# Tuning a minibinder against elongation factor 1 epsilon-1

A glutamine on a helix, its amide able to hydrogen-bond with a partner's backbone, marks this site on eukaryotic translation elongation factor 1 epsilon-1 from Cricetulus griseus.

Target sequence: AAAAELKLLEKSLGLRPGNKYSAQGERQIPVLQTNNGPSLTGLATIATHLVKQASKEHLLGSTAEEKALVQQWLEYRITQVDGHSSKEDTHTLLKDLNSYLEDKVYLAGYNITLADILLYYGLHRFIVDLTVQEKEKYLNVSRWFCHIQHYPDIRQHLSSVVFIKNRLYANSH

Starting minibinder, 71 residues: SSLAELLRALKKEKRFLKKMSVKEKYSFLATIFMNYNESGVVSPEEEQAFEELFQVIAPGEKFSIDLVLNN

The two are predicted to dock like this:
């Protein structure tokens, strides 16, 4: 669940294991227990902290505008991705994301950010179950997901989702 | 400050913020405060930046800085 994903993120960031996580309430909101300070609650707060702990703050965006996009994508992950339980909600989410990605390689700016990493982790369970026809319907999402999963530091033990690459790029010309 | 700069950028790039509930908007602003306020105390510049953002993303709603700080 959330703790397992945060450990996956730690490893992708190059952090040593040792952080202690718990979950709070019915929704199992992740809590990071600090040694000498207040605990941190929530995926966006914890993930941003881990990026800073790893000294990889470029993953938060380079400009104020990019940082704004990254933080909004983290909130999108929490409110729109993690809370969904229906196929209609999933297809609406994928349709919206597909439109956003039409002219983009990354979710924010021109480099990989924490937004790409956390959306990749949050969407993996949906993308793994898509049919070939659905992957073609959400072509920009498929292209983006395929790109992110080829970062070995990010995918790690997660299954690689199969795409037919000549279809991913059919609309670029 | 970097927090105030970020809040001003959020006024321009607010793709998902208008669609959130009021409760979700405050949770998001609290997260922004936790992630980018270094002093632990909100300055007048920062408070004004929060209020201006809130008026854009939640027009007609009354803003309360205490709901950001105590979230």
């Amino acid at each position: 669940a959330a703790a397992a994903e945060l450990k996956l993120l730690e490893k992708s960031l190059g952090l040593r294991p040792g952080n202690k996580y718990s979950a709070q309430g019915e929704r199992q909101i992740p809590v990071l227990q600090t040694n000498n300070g207040p605990s941190l609650t929530g995926l966006a707060t914890i993930a941003t902290h881990l990026v800073k702990q790893a000294s990889k703050e470029h993953l938060l965006g380079s400009t104020a505008e990019e940082k704004a996009l990254v933080q909004q994508w983290l909130e999108y992950r929490i409110t729109q991705v993690d809370g969904h339980s229906s196929k209609e909600d999933t297809h609406t989410l994928l349709k919206d994301l597909n439109s956003y990605l039409e002219d983009k390689v990354y979710l924010a700016g021109y480099n990989i950010t924490l937004a790409d990493i956390l959306l990749y982790y949050g969407l993996h369970r949906f993308i793994v179950d898509l049919t070939v026809q659905e992957k073609e319907k959400y072509l920009n999402v498929s292209r983006w997901f395929c790109h992110i999963q080829h970062y070995p530091d990010i995918r790690q033990h997660l299954s690689s989702v199969v795409f037919i690459k000549n279809r991913l790029y059919a609309n670029s010309h | 400050s970097s927090l105030a700069e970020l809040l001003r950028a959020l006024k321009k790039e607010k793709r998902f913020l208008k669609k959130m509930s009021v409760k979700e908007k405050y949770s998001f602003l609290a997260t922004i405060f936790m992630n980018y306020n270094e002093s632990g105390v909100v300055s007048p510049e920062e408070e004004q930046a929060f209020e201006e953002l809130f008026q854009v993303i939640a027009p007609g709603e009354k803003f309360s800085i205490d709901l950001v700080l105590n979230n």

All structures and binding outcomes here are computed estimates, and none has been measured.

The glutamine, target Gln72, meets the loop between the binder's first two helices. Each mutant is made from, and compared with, the best design so far, called the reference.

## 1. L6I/K12R/M34R

In binder helix 1, Leu6 rests on target Lys67 and Ala68, while Lys12 has no steady partner. Met34 in helix 2 grazes target Thr45. Does L6I/K12R/M34R bring about stronger binding than the starting design's?

Yes, stronger binding is predicted, and this becomes the reference. Ile6 lies against target Ala64 and Lys67, Arg12 forms a salt bridge with target Glu65, and Arg34 hydrogen-bonds to target Thr45. Binder Ser1 also gains contacts. The new polar pairings may help, but no single change can be credited.

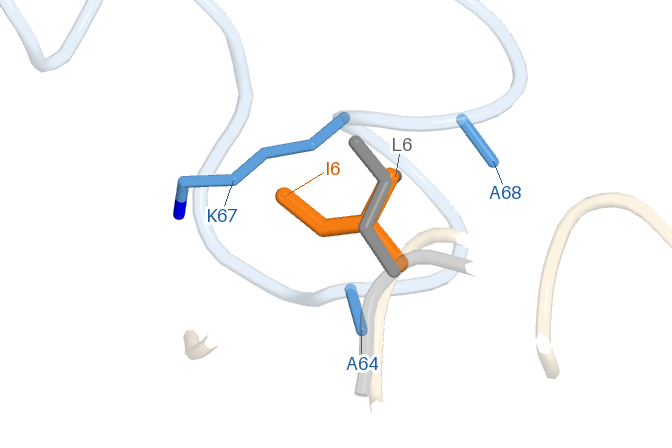
L6I beside target Ala64, Lys67 and Ala68, with the old side chain gray, the new one orange and target residues blue. The close-ups each come from a single predicted structure, whose polar contacts are dashed; a bond that most other predictions lack is treated as absent in the text.

## 2. S2E

Binder Ser2, in helix 1, makes no lasting target contact. Is binding increased, decreased or unchanged by S2E?

It is predicted to be about unchanged, so the reference stays. Glu2 forms a salt bridge with target Lys67, but binder Ser1 loses its contacts with target Ala64 and Lys67, perhaps cancelling the gain.

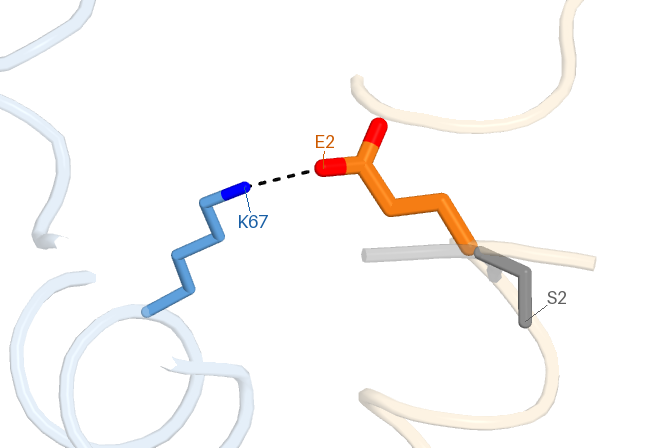
S2E beside target Lys67.

## 3. L10M

Binder Leu10, in helix 1, sits against target Ala68 and Gln72. How would binding shift with L10M?

It is expected to strengthen, and L10M is carried forward. Met10 keeps only the contact with target Ala68, so the contacts do not explain the gain. A flexible, unbranched side chain may simply fit better.

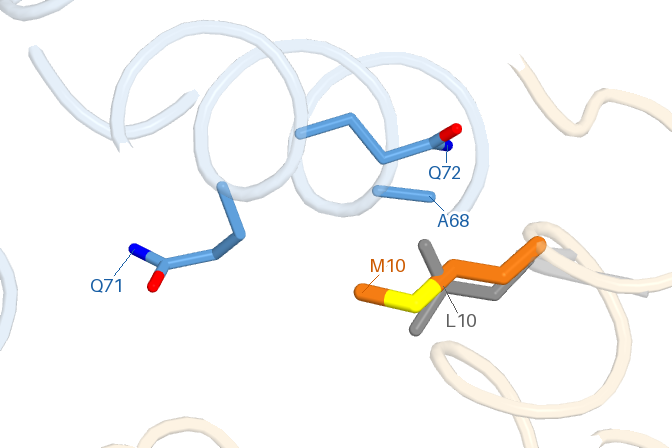
L10M beside target Ala68, Gln71 and Gln72.

## 4. N35L

Binder Asn35, in helix 2, hydrogen-bonds to target Thr48 and Gln71 and has a backbone hydrogen bond with target Lys52. Does the N35L mutant bind more tightly than the reference?

No, about as tightly in the prediction, and the change is dropped. Leu35 still touches target Thr48 but loses the hydrogen bonds, suggesting that nonpolar packing can stand in for them.

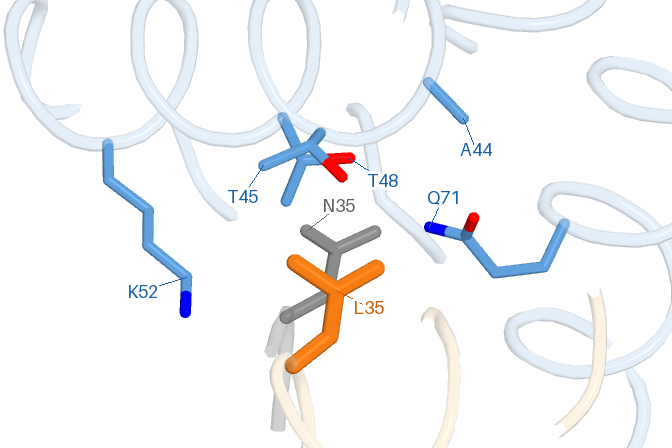
N35L near target Thr48, Lys52 and Gln71.

## 5. N35D/F50M

Binder Asn35 links target Thr48, Lys52 and Gln71, whereas Phe50 in binder helix 3 has no steady target contact. What effect does N35D/F50M have on affinity?

Predicted affinity decreases sharply, and neither change is kept. Asp35 loses the hydrogen bonds to target Thr48 and Gln71, and Met50 finds no partner. Leucine lost those bonds harmlessly, so the cost may come from partly burying a negative charge, or from Met50 disturbing the binder's fold.

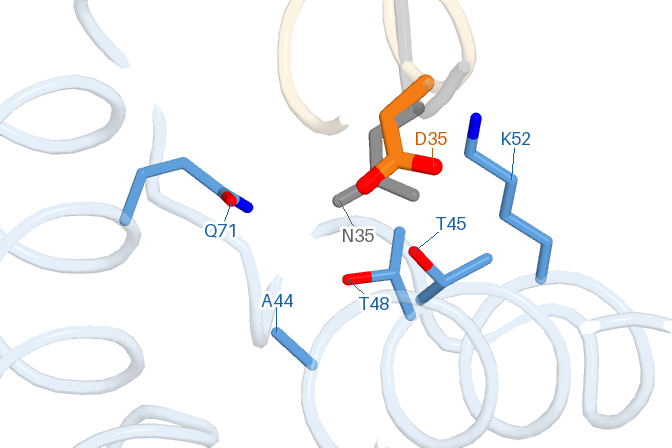
N35D near target Thr48, Lys52 and Gln71.

## 6. Y36A

Binder Tyr36, in helix 2, lies across target Lys67 and Gln71. Is Y36A tolerated without loss of affinity?

No, much of the predicted affinity is lost, so tyrosine stays. Ala36 only brushes target Lys52, and binder Ser1 loses its contacts too. A methyl group probably cannot fill the space left by the aromatic ring.

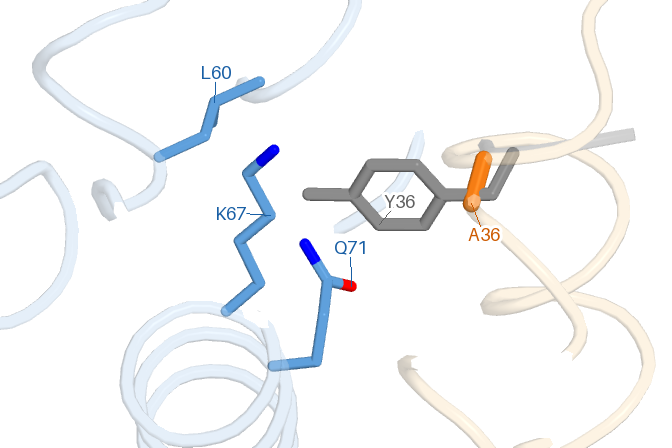
Y36A beside target Leu60, Lys67 and Gln71.

## 7. R34H

In the current reference, binder Arg34 only skims target Thr41 and Thr45. Does R34H bring about stronger binding?

No, modelled binding roughly matches the reference, which stands. His34 makes no steady target contact, suggesting that this peripheral position contributes little.

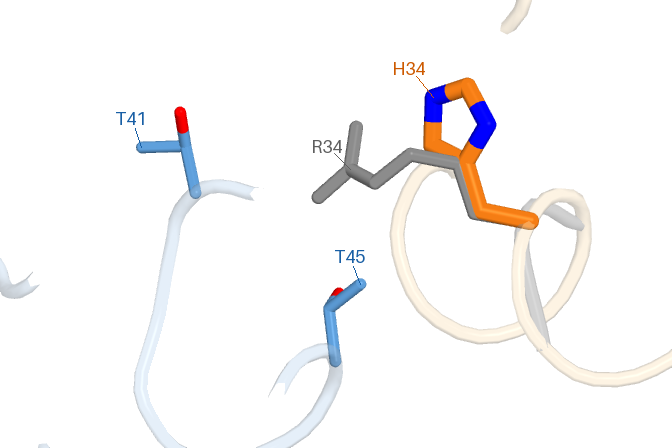
R34H near target Thr41 and Thr45.

## 8. T31N/Y36F

In binder helix 2, Thr31 touches target Ala44, and Tyr36 covers target Lys67 and Gln71. Does T31N/Y36F leave binding increased, decreased or unchanged?

Predicted binding is decreased, and the pair is set aside. Asn31 hydrogen-bonds to target Thr45, and Phe36 keeps the ring's contacts. However, the links from binder Arg12 to target Glu65 and from binder Asn35 to target Thr48, a salt bridge and a hydrogen bond, disappear. Either the missing tyrosine hydroxyl or a shift caused by Asn31 could be responsible.

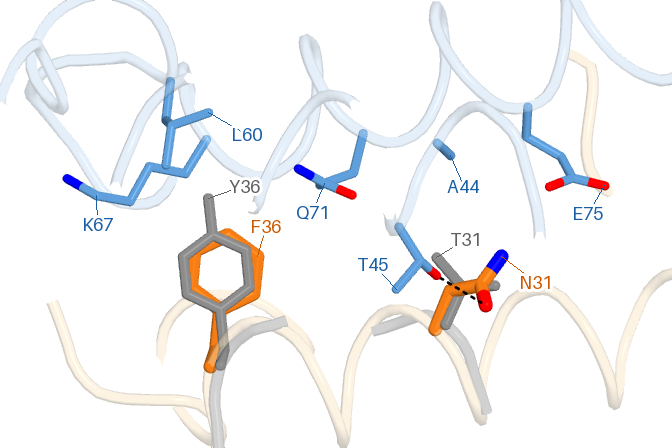
T31N and Y36F near target Ala44, Thr45, Lys67 and Gln71.

## 9. S2E/K14P

Binder Ser2 lacks a steady partner, and Lys14 in the binder loop just reaches target Gln72. How would binding shift with S2E/K14P?

It is predicted to strengthen, and both changes join the reference. Glu2 again pairs with target Lys67 while binder Ser1 lets go, and Pro14 only grazes target Gln72. Since S2E alone made no clear difference in an earlier reference, proline may help by stiffening the loop, though it is not tested alone.

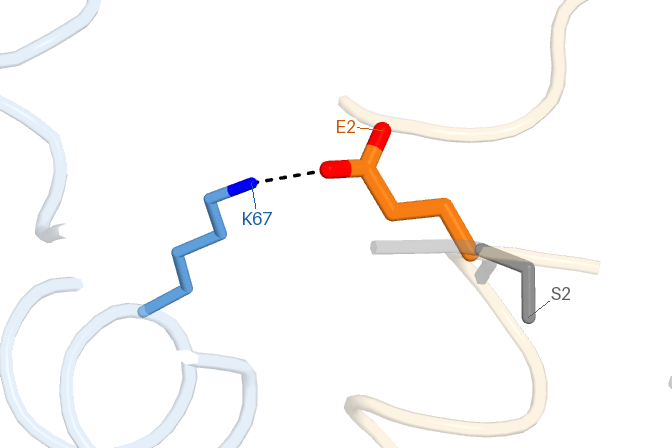
S2E beside target Lys67.

## 10. E24H

Binder Glu24, in helix 2, makes glancing contact with target Glu75 and Thr79. Does the E24H mutant bind more tightly than the reference?

No, it is computed to bind about as tightly, so Glu24 remains. His24 rests on both target residues and hydrogen-bonds to Glu75, while binder Met10 loses touch with target Gln72. An exposed hydrogen bond may gain little over bonding to water.

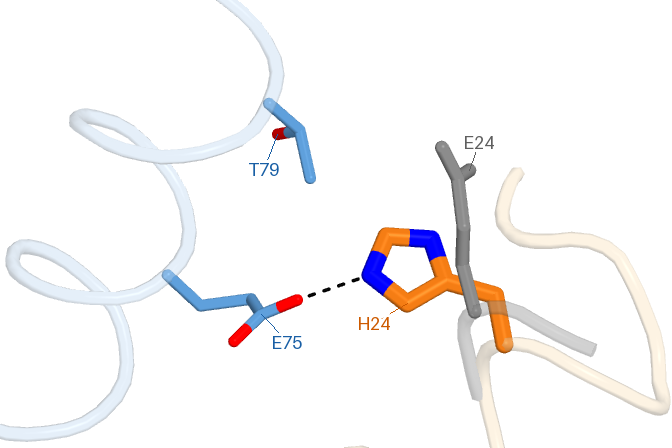
E24H beside target Glu75 and Thr79.

## 11. M20L

Met20, in the binder loop, leans on target Glu75. What does M20L do to affinity?

Predicted affinity increases slightly, and the change is kept. Leu20 reaches target Thr79 as well as Glu75, and the backbone hydrogen bonding to target Gln72 shifts from binder Arg15 to Glu13 and Pro14. The branched side chain may seat the loop a little better.

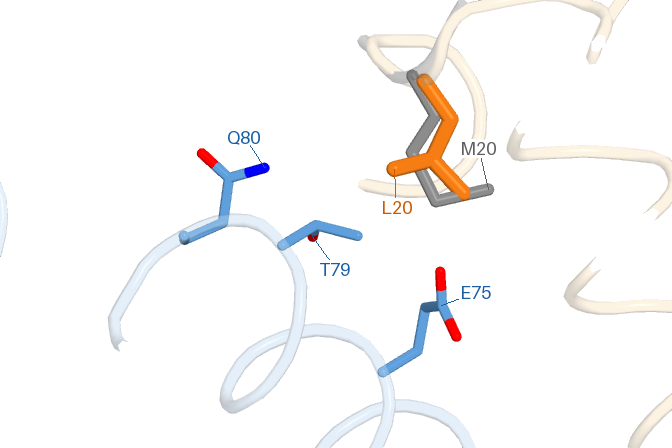
M20L beside target Glu75, Thr79 and Gln80.

## 12. A9H/Y36K

Binder Ala9, in helix 1, touches target Glu65, and binder Tyr36 rests on target Gln71. Is A9H/Y36K tolerated without loss of affinity?

No, computed affinity falls, and the reference holds. His9 contacts target Ala64 and Glu65, and Lys36 still reaches target Gln71, but binder Arg12 loses its salt bridge. Histidine may crowd that pairing, or lysine may be a poor substitute for the ring.

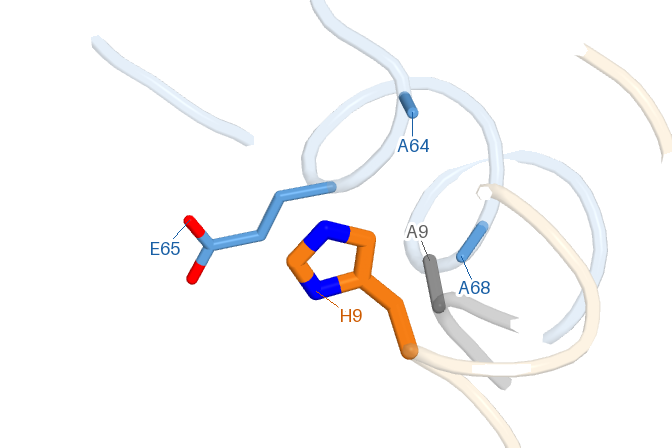
A9H beside target Ala64, Glu65 and Ala68.

## 13. I6E/F16M/F28R

Binder Ile6 contacts target Ala64, Lys67 and Ala68. Phe16 in the binder loop covers target Gln72, Glu75 and Tyr76, and Phe28 in binder helix 2 covers target Gln71, Gln72 and Glu75. Does I6E/F16M/F28R bring about stronger binding?

No, predicted binding weakens greatly, and the changes are discarded. The binder cannot be placed reliably on the target, so its new contacts are unknown. Putting charges at two hydrophobic positions and removing both rings plausibly disrupts the interface, but the individual effects cannot be separated.

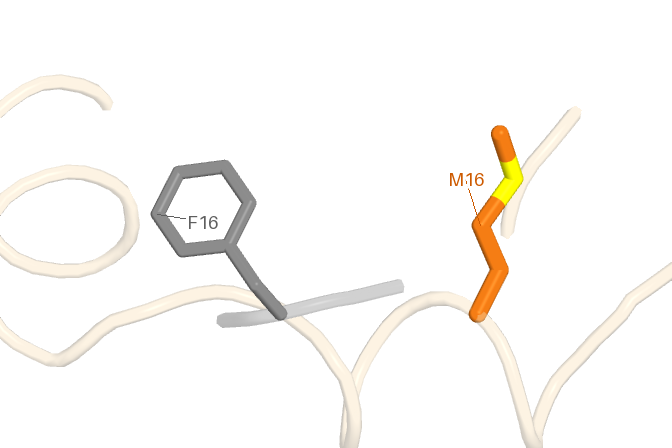
F16M, with the old binder laid onto the new pose and no target residue close enough to draw.

## 14. R15Y/N35S

Arg15, in the binder loop, lies against target Leu69, Gln72 and Tyr100, and binder Asn35 hydrogen-bonds to target Thr48 and Gln71. Is binding increased, decreased or unchanged by R15Y/N35S?

It is slightly decreased in the prediction, so neither change is kept. Tyr15 misses target Tyr100, and Ser35 lacks both side-chain hydrogen bonds. Either could matter, although N35L suggests that those bonds are replaceable.

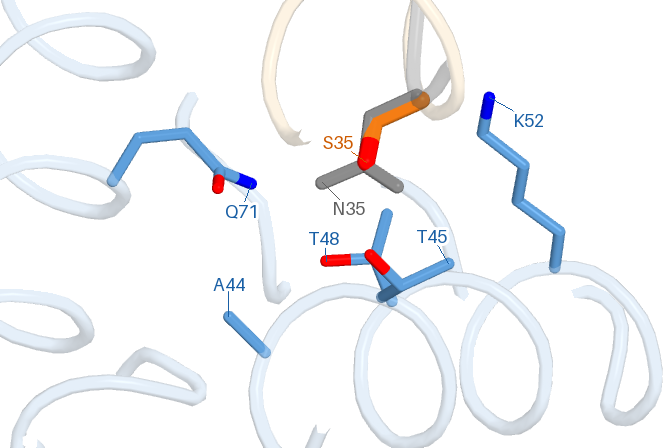
N35S near target Thr48, Lys52 and Gln71.

## What the predictions favor

The best design is mutant 11, which carries S2E/L6I/L10M/K12R/K14P/M20L/M34R. Its predicted binding is far better than the starting design's, and its interface is modelled with confidence.

Final sequence: SELAEILRAMKREPRFLKKLSVKEKYSFLATIFRNYNESGVVSPEEEQAFEELFQVIAPGEKFSIDLVLNN

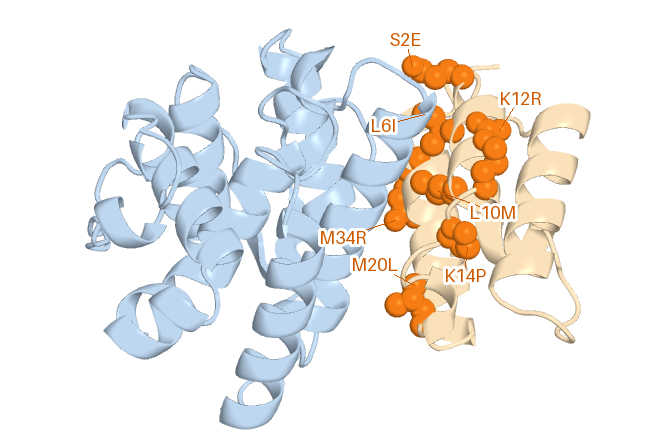
The final complex, with the target pale blue, the binder pale orange and side chains that differ from the start as orange spheres.

The predictions favor a binder that surrounds target Gln71 and Gln72 with large hydrophobic side chains: Phe16, Leu17, Phe28, Ile32 and Tyr36, with the most direct evidence for Tyr36. The binder loop offers backbone hydrogen bonds to target Gln72, perhaps aided by Pro14, and leucine slightly outperforms methionine at position 20. In binder helix 1, methionine is preferred to leucine at position 10, facing target Ala68, while Glu2 and Arg12 complement target Lys67 and Glu65.

Binder positions 24 and 34 accept histidine and position 35 accepts leucine, all without predicted gain. The clearest thing to avoid is shrinking Tyr36 to alanine. Mutants with several changes also caution, less directly, against other replacements of Tyr36, aspartate at 35, losing the ring at 16, and charges at 6 and 28.